Interviewer: The target is a PRC-barrel domain-containing protein from Janibacter, and the binder is an antibody Fv, a heavy-chain paired with a light-chain. Residues are numbered straight along each chain shown.

Target: MPDPLATARRYLGRPVRTRRGVLLGRVSDVLSDAESRDPQWLVVRLRGVVPRHRPLPLQLVLEEEHALVAPISADVLRSAPVATVATDLRSSQEMSWRRYWSLAW

Starting design: VH: QVQLVQSGAEVRKPGASVTVSCKTSGYTFTRYLIVWVRQAPGQGLEWMGVINPSNGVTYFAQKFKGRVTLTRDTSTSTVFMELSSLRSDDTAIYYCARVDIEDSGGHYIFIIDFWGQGTLVTVSS VL: DIVMTQSPLSLPVTPGEAASISCRSSQSLLSSNVVYSFDWYLQKPGQSPQLLIYLASTRYTGVPHRFSGSGSGTEFTLKISRVEAEDVGVYYCMQRWSGVTFGQGTKVEIK

Structure prediction before any mutation:
Amino acid sequence: MPDPLATARRYLGRPVRTRRGVLLGRVSDVLSDAESRDPQWLVVRLRGVVPRHRPLPLQLVLEEEHALVAPISADVLRSAPVATVATDLRSSQEMSWRRYWSLAW
Amino acid sequence: QVQLVQSGAEVRKPGASVTVSCKTSGYTFTRYLIVWVRQAPGQGLEWMGVINPSNGVTYFAQKFKGRVTLTRDTSTSTVFMELSSLRSDDTAIYYCARVDIEDSGGHYIFIIDFWGQGTLVTVSS
Amino acid sequence: DIVMTQSPLSLPVTPGEAASISCRSSQSLLSSNVVYSFDWYLQKPGQSPQLLIYLASTRYTGVPHRFSGSGSGTEFTLKISRVEAEDVGVYYCMQRWSGVTFGQGTKVEIK
């Protein structure tokens, strides 16, 4: 089972970029499955003065040597459902997140 | 150029486990997802699960949760699918396939673009 | 689970004629009002599946223009304007809106 502190050190505060290197934002939270404790979602605070938070599934994050890469445009991430301060992946909000991202299950 | 080459056919008894490998080449292994799909004899296609090789994150069809394990070895660009507690109805051709994620007009899409040759797994007593 | 229902299940065709395959989903596949998480695959005899059409209507690279896809919501159609001998095989629709499920397949044969 993943160590929550190790997970936090791996992701929190890290920049998230497009494949072309454009900064999308920084990781503000990591949401894990309650049973397995495996990390499933990043919450990304988007660039800008107004705080906007969006869920990004780790399934889509390409972890490269020096970057967390989301192979998507800024518009796709900005259009994602709002990620409020979340404590639980089992909420009805997660169902809408999965739908937006069309995740293979 | 892009190739997914699977391990050879397997025969197992009910209750055993099997592992099928999928060795990739011709592209950057960690930049694409890998899905597993099976096809029972004379039947259609059934999705089993997906792995992100860059971070090892997996998701499975509910039918297979608890019996299927997907792992990868980035040094050999290889994905492994293990199916446990085999039954006779697990007899099928098992395929790995590559998934690209594209941004198309402000939307992203999954594209399953290249498939392995398939691996026949036969489960019989 | 979203059920994908194809018709017909068997489609004998005369070379040079048009062919049409239908696929119906048990739920709407519309995402963001414009994007359908719906694709078509062809499995030629003895081969692995290959992608033909993604997003209901976009031809994959190298797919001949005689193949076209259309549809909305729950009803989707693949058309082949002039069937050729190389088009024989089993055609599958697939949804990736909620999980991933395939239709039963439509076997296209030359009669």

How does the starting design sit?

Designer: These structures and binding effects all come from computation; none has been measured. In the model, the heavy-chain does most of the work. R31 in CDR-H1 forms a salt bridge with target E64. In CDR-H2, the side chains of N52, S54 and N55 hydrogen-bond to the target's backbone between L58 and E63, while Y59 bonds to Q40 and packs against Q59 and W105. In CDR-H3, D100 pairs with target R19, D103 bonds to S73, and I101, Y108 and F110 cover a greasy patch around L60. The light-chain adds W97, packed on target R99.

Interviewer: The first design makes three heavy-chain changes: N55Y and Y59M in CDR-H2, and Y108D in CDR-H3. How does it fare?

Designer: It is predicted to impair binding severely, so the starting design remains the incumbent. N55 bonds to the backbone of target L58 and V61 and to E63. Y59 reaches Q40, Q59 and W105, and Y108 packs on L60, I72 and W101. The model cannot place the changed complex reliably, so the new contacts can't be read. One likely factor is D108, which sets a negative charge where an aromatic ring met greasy residues, but the three changes can't be separated.

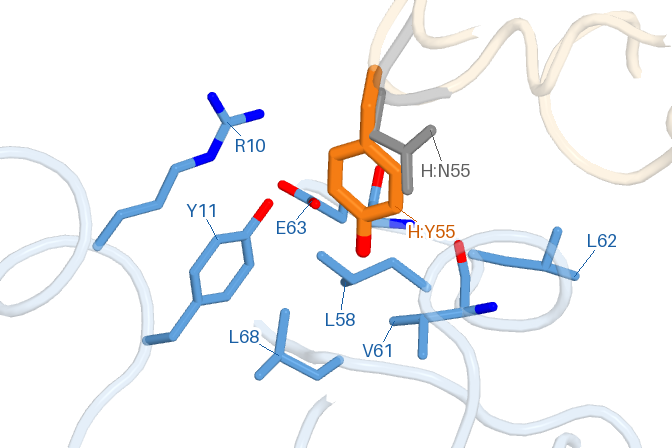
Heavy-chain N55Y laid onto the earlier design's pose, with the old side chain in gray, the new one in orange and target residues including L58, V61 and E63 in blue. Here and below, any dashes link polar atoms that lie close in one sampled model; the text follows the consensus of the predictions, so the two can differ.

Interviewer: Next, heavy-chain R31E in CDR-H1 with V57A in CDR-H2?

Designer: The pair is expected to hurt binding, and the incumbent stays. R31 had its salt bridge with target E64; E31 only grazes L62. A57 packs on L58, where V57 had just light contacts. Nearby, S54 loses its bond to the backbone of V61, while K65 gains a salt bridge with D33. The probable reason is charge: a glutamate near E64 swaps attraction for repulsion. Still, the design doesn't test R31E alone.

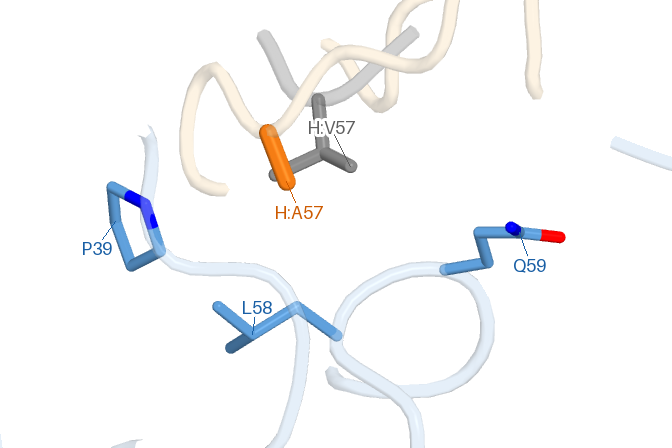
Heavy-chain V57A, with target residues P39, L58 and Q59.

Interviewer: Then two CDR-H3 changes on the heavy-chain, D103F and Y108A?

Designer: Together they are predicted to be harmless, with no real change in binding, and the incumbent is kept. D103 bonded to target S73; F103 instead packs on P71, I72 and V76. Y108 packed on L60, I72 and W101 and bonded to the backbone of W101 and S102; A108 keeps only L60. Perhaps the greasy contacts gained at 103 offset those lost at 108, though the pair can't show that directly.

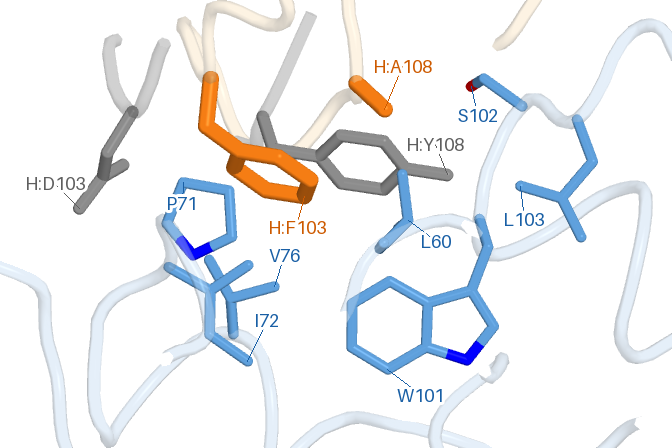
Heavy-chain D103F and Y108A, with target residues including L60, P71, I72, V76 and W101.

Interviewer: What about a heavy-chain trio: R31H, N52A and F110E?

Designer: Binding is predicted to be badly impaired, so the incumbent holds. Before the changes, R31 pairs with target E64, N52 bonds to the backbone of L58, Q59 and V61, and F110 packs on L60 and L103. Afterwards the predicted complex is too uncertain to give trustworthy contacts. Alanine at 52 has no polar group to replace the asparagine's bonds, which may be part of the cause. The share owed to each change is unknown.

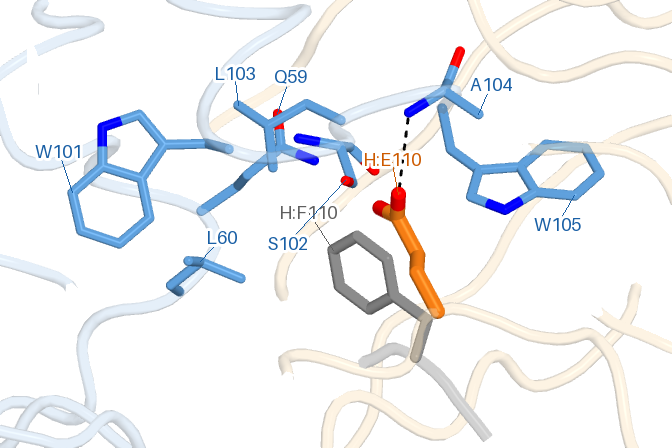
Heavy-chain F110E, with target residues including L60, L103 and W105.

Interviewer: Now a single change in CDR-H1, heavy-chain L33Q?

Designer: This one is expected to hurt, and the incumbent is unchanged. L33 makes only light contact with target Q59, whereas Q33 gains a hydrogen bond to that residue's backbone. On contacts alone, that looks like a gain. A plausible reading is that this spot favors leucine's greasy side chain over a polar one, but the listed contacts don't explain the loss.

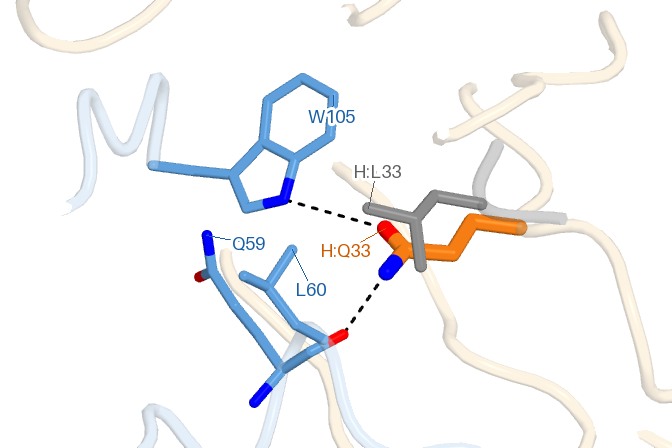
Heavy-chain L33Q, with target residues Q59, L60 and W105.

Interviewer: And heavy-chain N52M in CDR-H2 together with light-chain R96L in CDR-L3?

Designer: The combination is predicted to be very harmful; the incumbent stays put. N52 carries the bonds to the backbone of target L58, Q59 and V61, while light-chain R96 only brushes S102. No dependable arrangement emerges for the changed design. Methionine can't supply an asparagine's hydrogen bonds, which is a likely contributor, but the light-chain change came along with it.

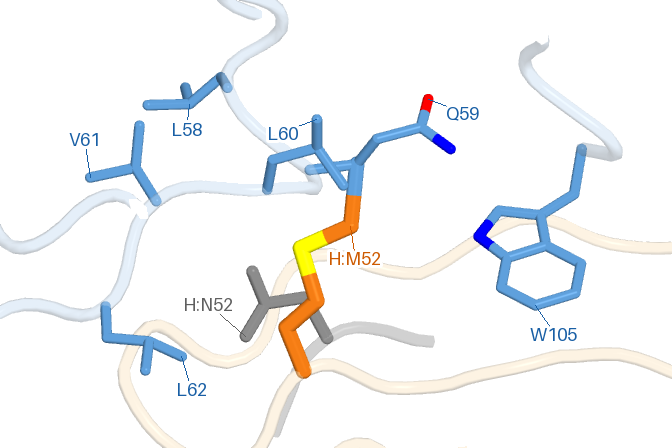
Heavy-chain N52M, with target residues including L58, Q59 and V61.

Interviewer: Suppose the heavy-chain changes only at that position, with N52L?

Designer: Alone, it is predicted to impair binding by a wide margin, and the incumbent remains. L52 packs on target Q59, but the three-residue set of backbone bonds is gone. Its neighbors shift too: S54 loses its bond to the backbone of V61, and N55 its bond to that of L58, though N55's own backbone picks up R10. Leucine is close to asparagine in size but not polar, so the lost hydrogen bonding is the probable cause.

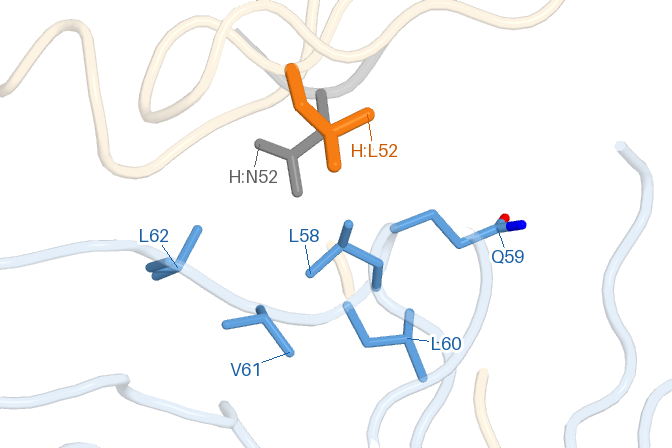
Heavy-chain N52L, with target residues L58, Q59, L60, V61 and L62.

Interviewer: How about heavy-chain G106S in CDR-H3 with light-chain R96Q in CDR-L3?

Designer: This design is predicted to improve binding and becomes the incumbent, carrying S106 and light-chain Q96. The direct contacts are slim. S106 lightly touches target V76, as G106 did, and now Y100 as well. Q96 moves from a faint contact with S102 to faint ones with A104 and W105. Elsewhere, heavy-chain Y59 now packs on R98 and D103 on I72. These contacts don't clearly explain the gain, and neither change can claim it alone.

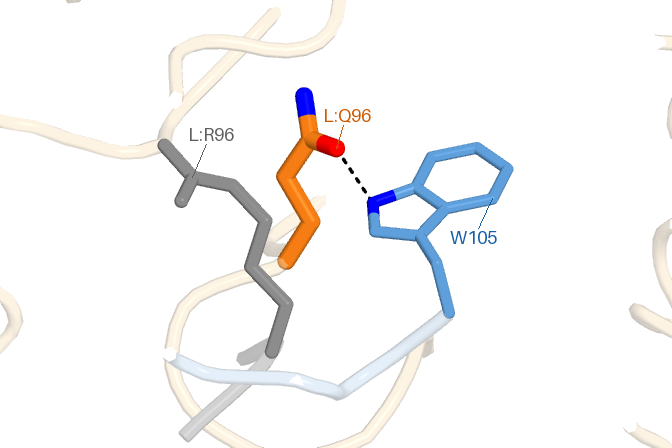
Light-chain R96Q, with target residue W105.

Interviewer: On that incumbent, two heavy-chain CDR-H3 changes: I101T and F110M?

Designer: They are expected to hurt binding, so the incumbent is retained. I101 packs on target L60 and P71. T101 loses that packing but gains a side-chain bond to R19, alongside the backbone bond to R19 that was already there. F110 packs on L60 and W105; M110 keeps only W105. The smaller, more polar threonine probably suits the greasy patch less well, but the pair leaves the blame shared.

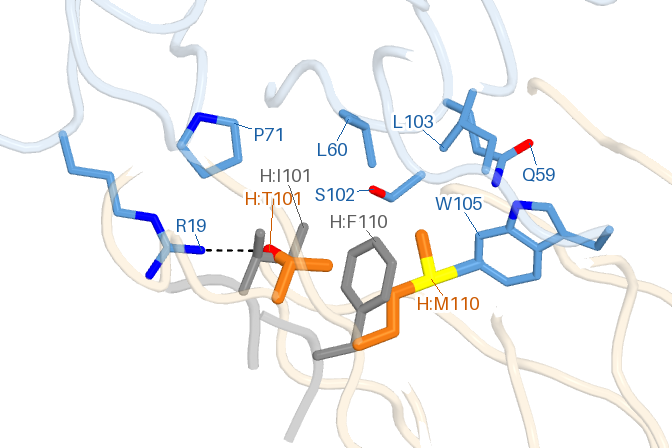
Heavy-chain I101T and F110M, with target residues including R19, L60, P71 and W105.

Interviewer: Heavy-chain T30R in CDR-H1 and light-chain S98T in CDR-L3?

Designer: Binding is predicted to stay about level, and the incumbent is not replaced. T30 grazes target L62; R30 grazes L62 and E63. Light-chain S98 lightly touches R99 and A104, while T98 has no lasting contact. S54 trades its bond to the backbone of V61 for one from its own backbone to R10, and N55 stops packing on E63. Arginine's positive charge could in principle suit E63, but the contact is too slight to promise much.

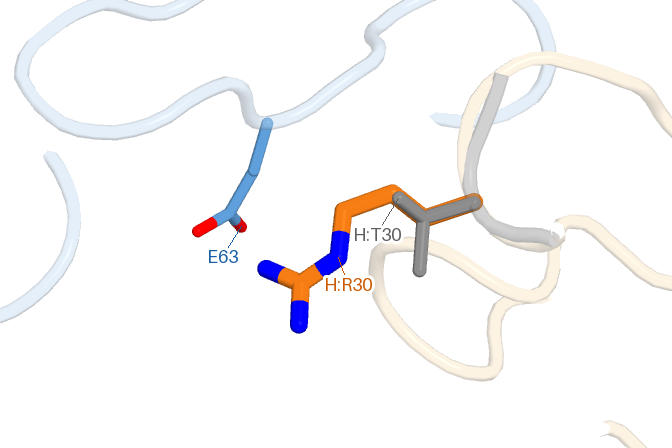
Heavy-chain T30R, with target residue E63.

Interviewer: A lone CDR-H2 change, heavy-chain Y59W?

Designer: It is predicted to be helpful, and W59 joins the incumbent. Y59 packs on target Q59, R98 and W105; W59 keeps Q59 and W105 but drops R98. Both side chains are aromatic, and tryptophan's larger surface may suit W105, although the contact list itself shows no added partner.

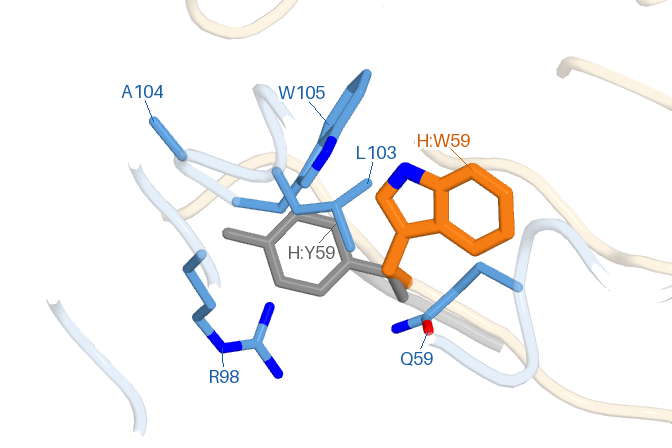
Heavy-chain Y59W, with target residues including Q59, R98 and W105.

Interviewer: From there, heavy-chain W59Y with light-chain V34I in CDR-L1?

Designer: That pairing is expected to hurt, so the incumbent keeps W59 and V34. Y59 packs on target R98 and W105, losing Q59. Light-chain position 34 has no steady target contact before or after. Meanwhile, heavy-chain V35 and V99 gain packing on W105, and I101 on L60. With contacts gained as well as lost, the list doesn't account for the drop.

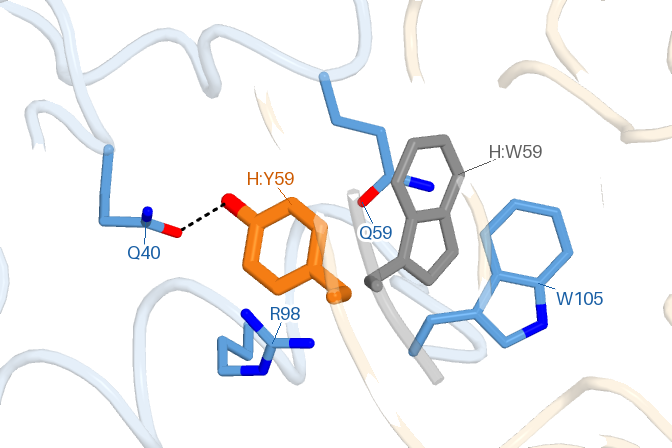
Heavy-chain W59Y, with target residues Q40, Q59, R98 and W105.

Interviewer: Heavy-chain D103E in CDR-H3, by itself?

Designer: Its effect is predicted to be negligible, and the incumbent stands. D103 packs on target I72 and S73. E103 does the same and adds a hydrogen bond to the backbone of S73. H107 gains a bond to S102, while G105 loses its backbone bond to S73. The acid is merely longer, with the same charge, which may be why little changes overall.

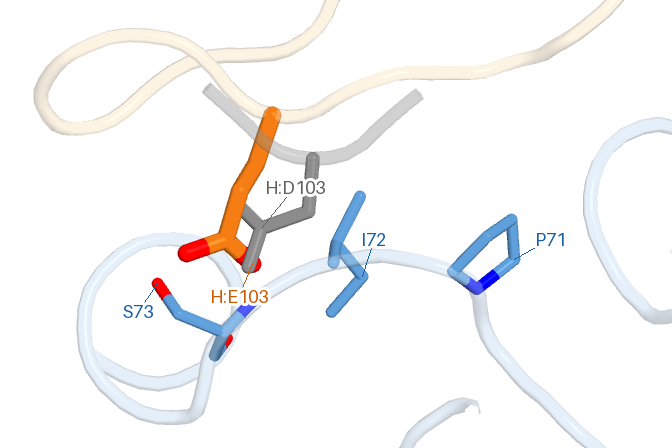
Heavy-chain D103E, with target residues P71, I72 and S73.

Interviewer: Three changes together: heavy-chain W59Y and F110V, plus light-chain V100P in CDR-L3?

Designer: The set is predicted to improve binding, and all three changes enter the incumbent. Y59 packs on target Q59 and W105, as W59 did, and bonds to Q40. F110 packed on L60, but V110 has no steady contact. Light-chain position 100 moves from W105 to A104, and V34 now packs on V76, Y100 and W101. That extra greasy contact from the light-chain may matter, but no single change earns the credit.

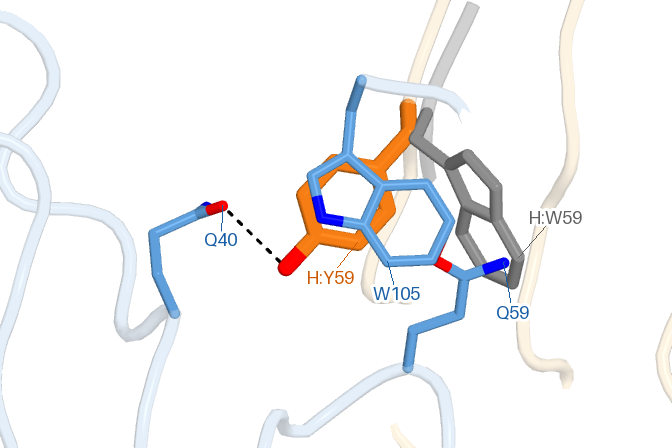
Heavy-chain W59Y, with target residues Q40, Q59 and W105.

Interviewer: With that incumbent, heavy-chain L33Q in CDR-H1 and G105E in CDR-H3?

Designer: The design is predicted to impair binding, and the incumbent is kept. L33 only grazes target Q59 and L62. Q33 bonds to Q59 through both its backbone and its side chain, and packs on it. G105's backbone bond to S73 survives in E105. However, S54 and N55 lose their bonds to the backbone of V61, and S54 its packing on E63. The new polar contacts may come at the neighbors' expense.

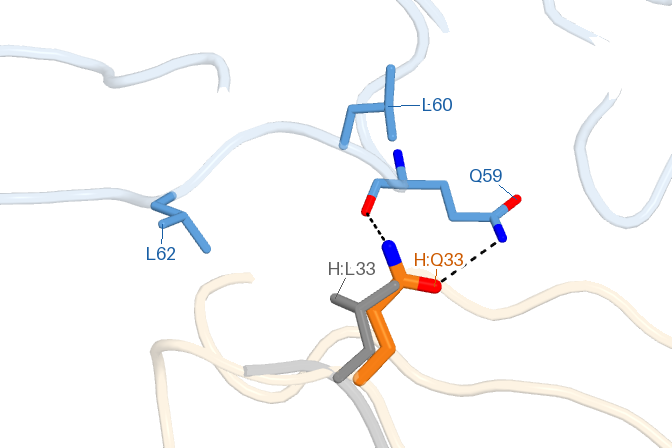
Heavy-chain L33Q, with target residues Q59, L60 and L62.

Interviewer: Which design stands as the overall best, and how does it differ from the start?

Designer: It is the incumbent from the W59Y, F110V and V100P set. Compared with the start, it carries heavy-chain G106S and F110V and light-chain R96Q and V100P; heavy-chain position 59 is tyrosine again. Its predicted binding is far better than the starting design's.

Final design: VH: QVQLVQSGAEVRKPGASVTVSCKTSGYTFTRYLIVWVRQAPGQGLEWMGVINPSNGVTYFAQKFKGRVTLTRDTSTSTVFMELSSLRSDDTAIYYCARVDIEDSGSHYIVIIDFWGQGTLVTVSS VL: DIVMTQSPLSLPVTPGEAASISCRSSQSLLSSNVVYSFDWYLQKPGQSPQLLIYLASTRYTGVPHRFSGSGSGTEFTLKISRVEAEDVGVYYCMQQWSGPTFGQGTKVEIK

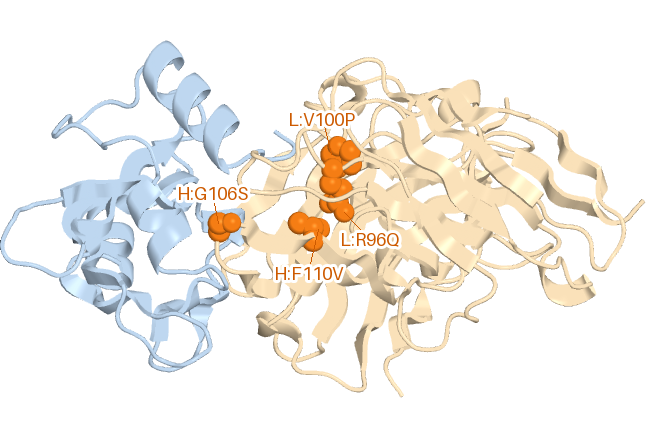
The whole final complex, with the target in pale blue, the binder in pale orange and the side chains that differ from the start as orange spheres.

Interviewer: So what does this target want from a binder?

Designer: The predictions favor a polar, hydrogen-bonding CDR-H2 against the backbone from target L58 to E63. Heavy-chain N52 is the clearest case: leucine alone is predicted to be very harmful, and the designs with alanine or methionine there fare just as badly. S54 and N55 share that job, though N55 was changed only in company. Position 59 favors an aromatic side chain beside W105; tyrosine and tryptophan each appear in improved designs, so the choice seems to depend on the surroundings.

At heavy-chain 33, keep leucine: glutamine is expected to hurt both alone and with G105E, despite its added bonds. At 31, a positive charge facing E64 looks sensible, though its replacements were never tested alone. D100 offers the matching negative charge to R19.

In CDR-H3, a greasy I101 near P71 is a reasonable choice, while 103 tolerates glutamate. Positions 108 and 110 remain unsettled, because their changes always came with others. On the light-chain, greasy V34 against V76, Y100 and W101 belongs to the best design, as do Q96 and P100, but their separate effects are unknown.

Above all, avoid giving up CDR-H2's hydrogen bonds for greasy bulk, and don't assume that an added contact means better predicted binding.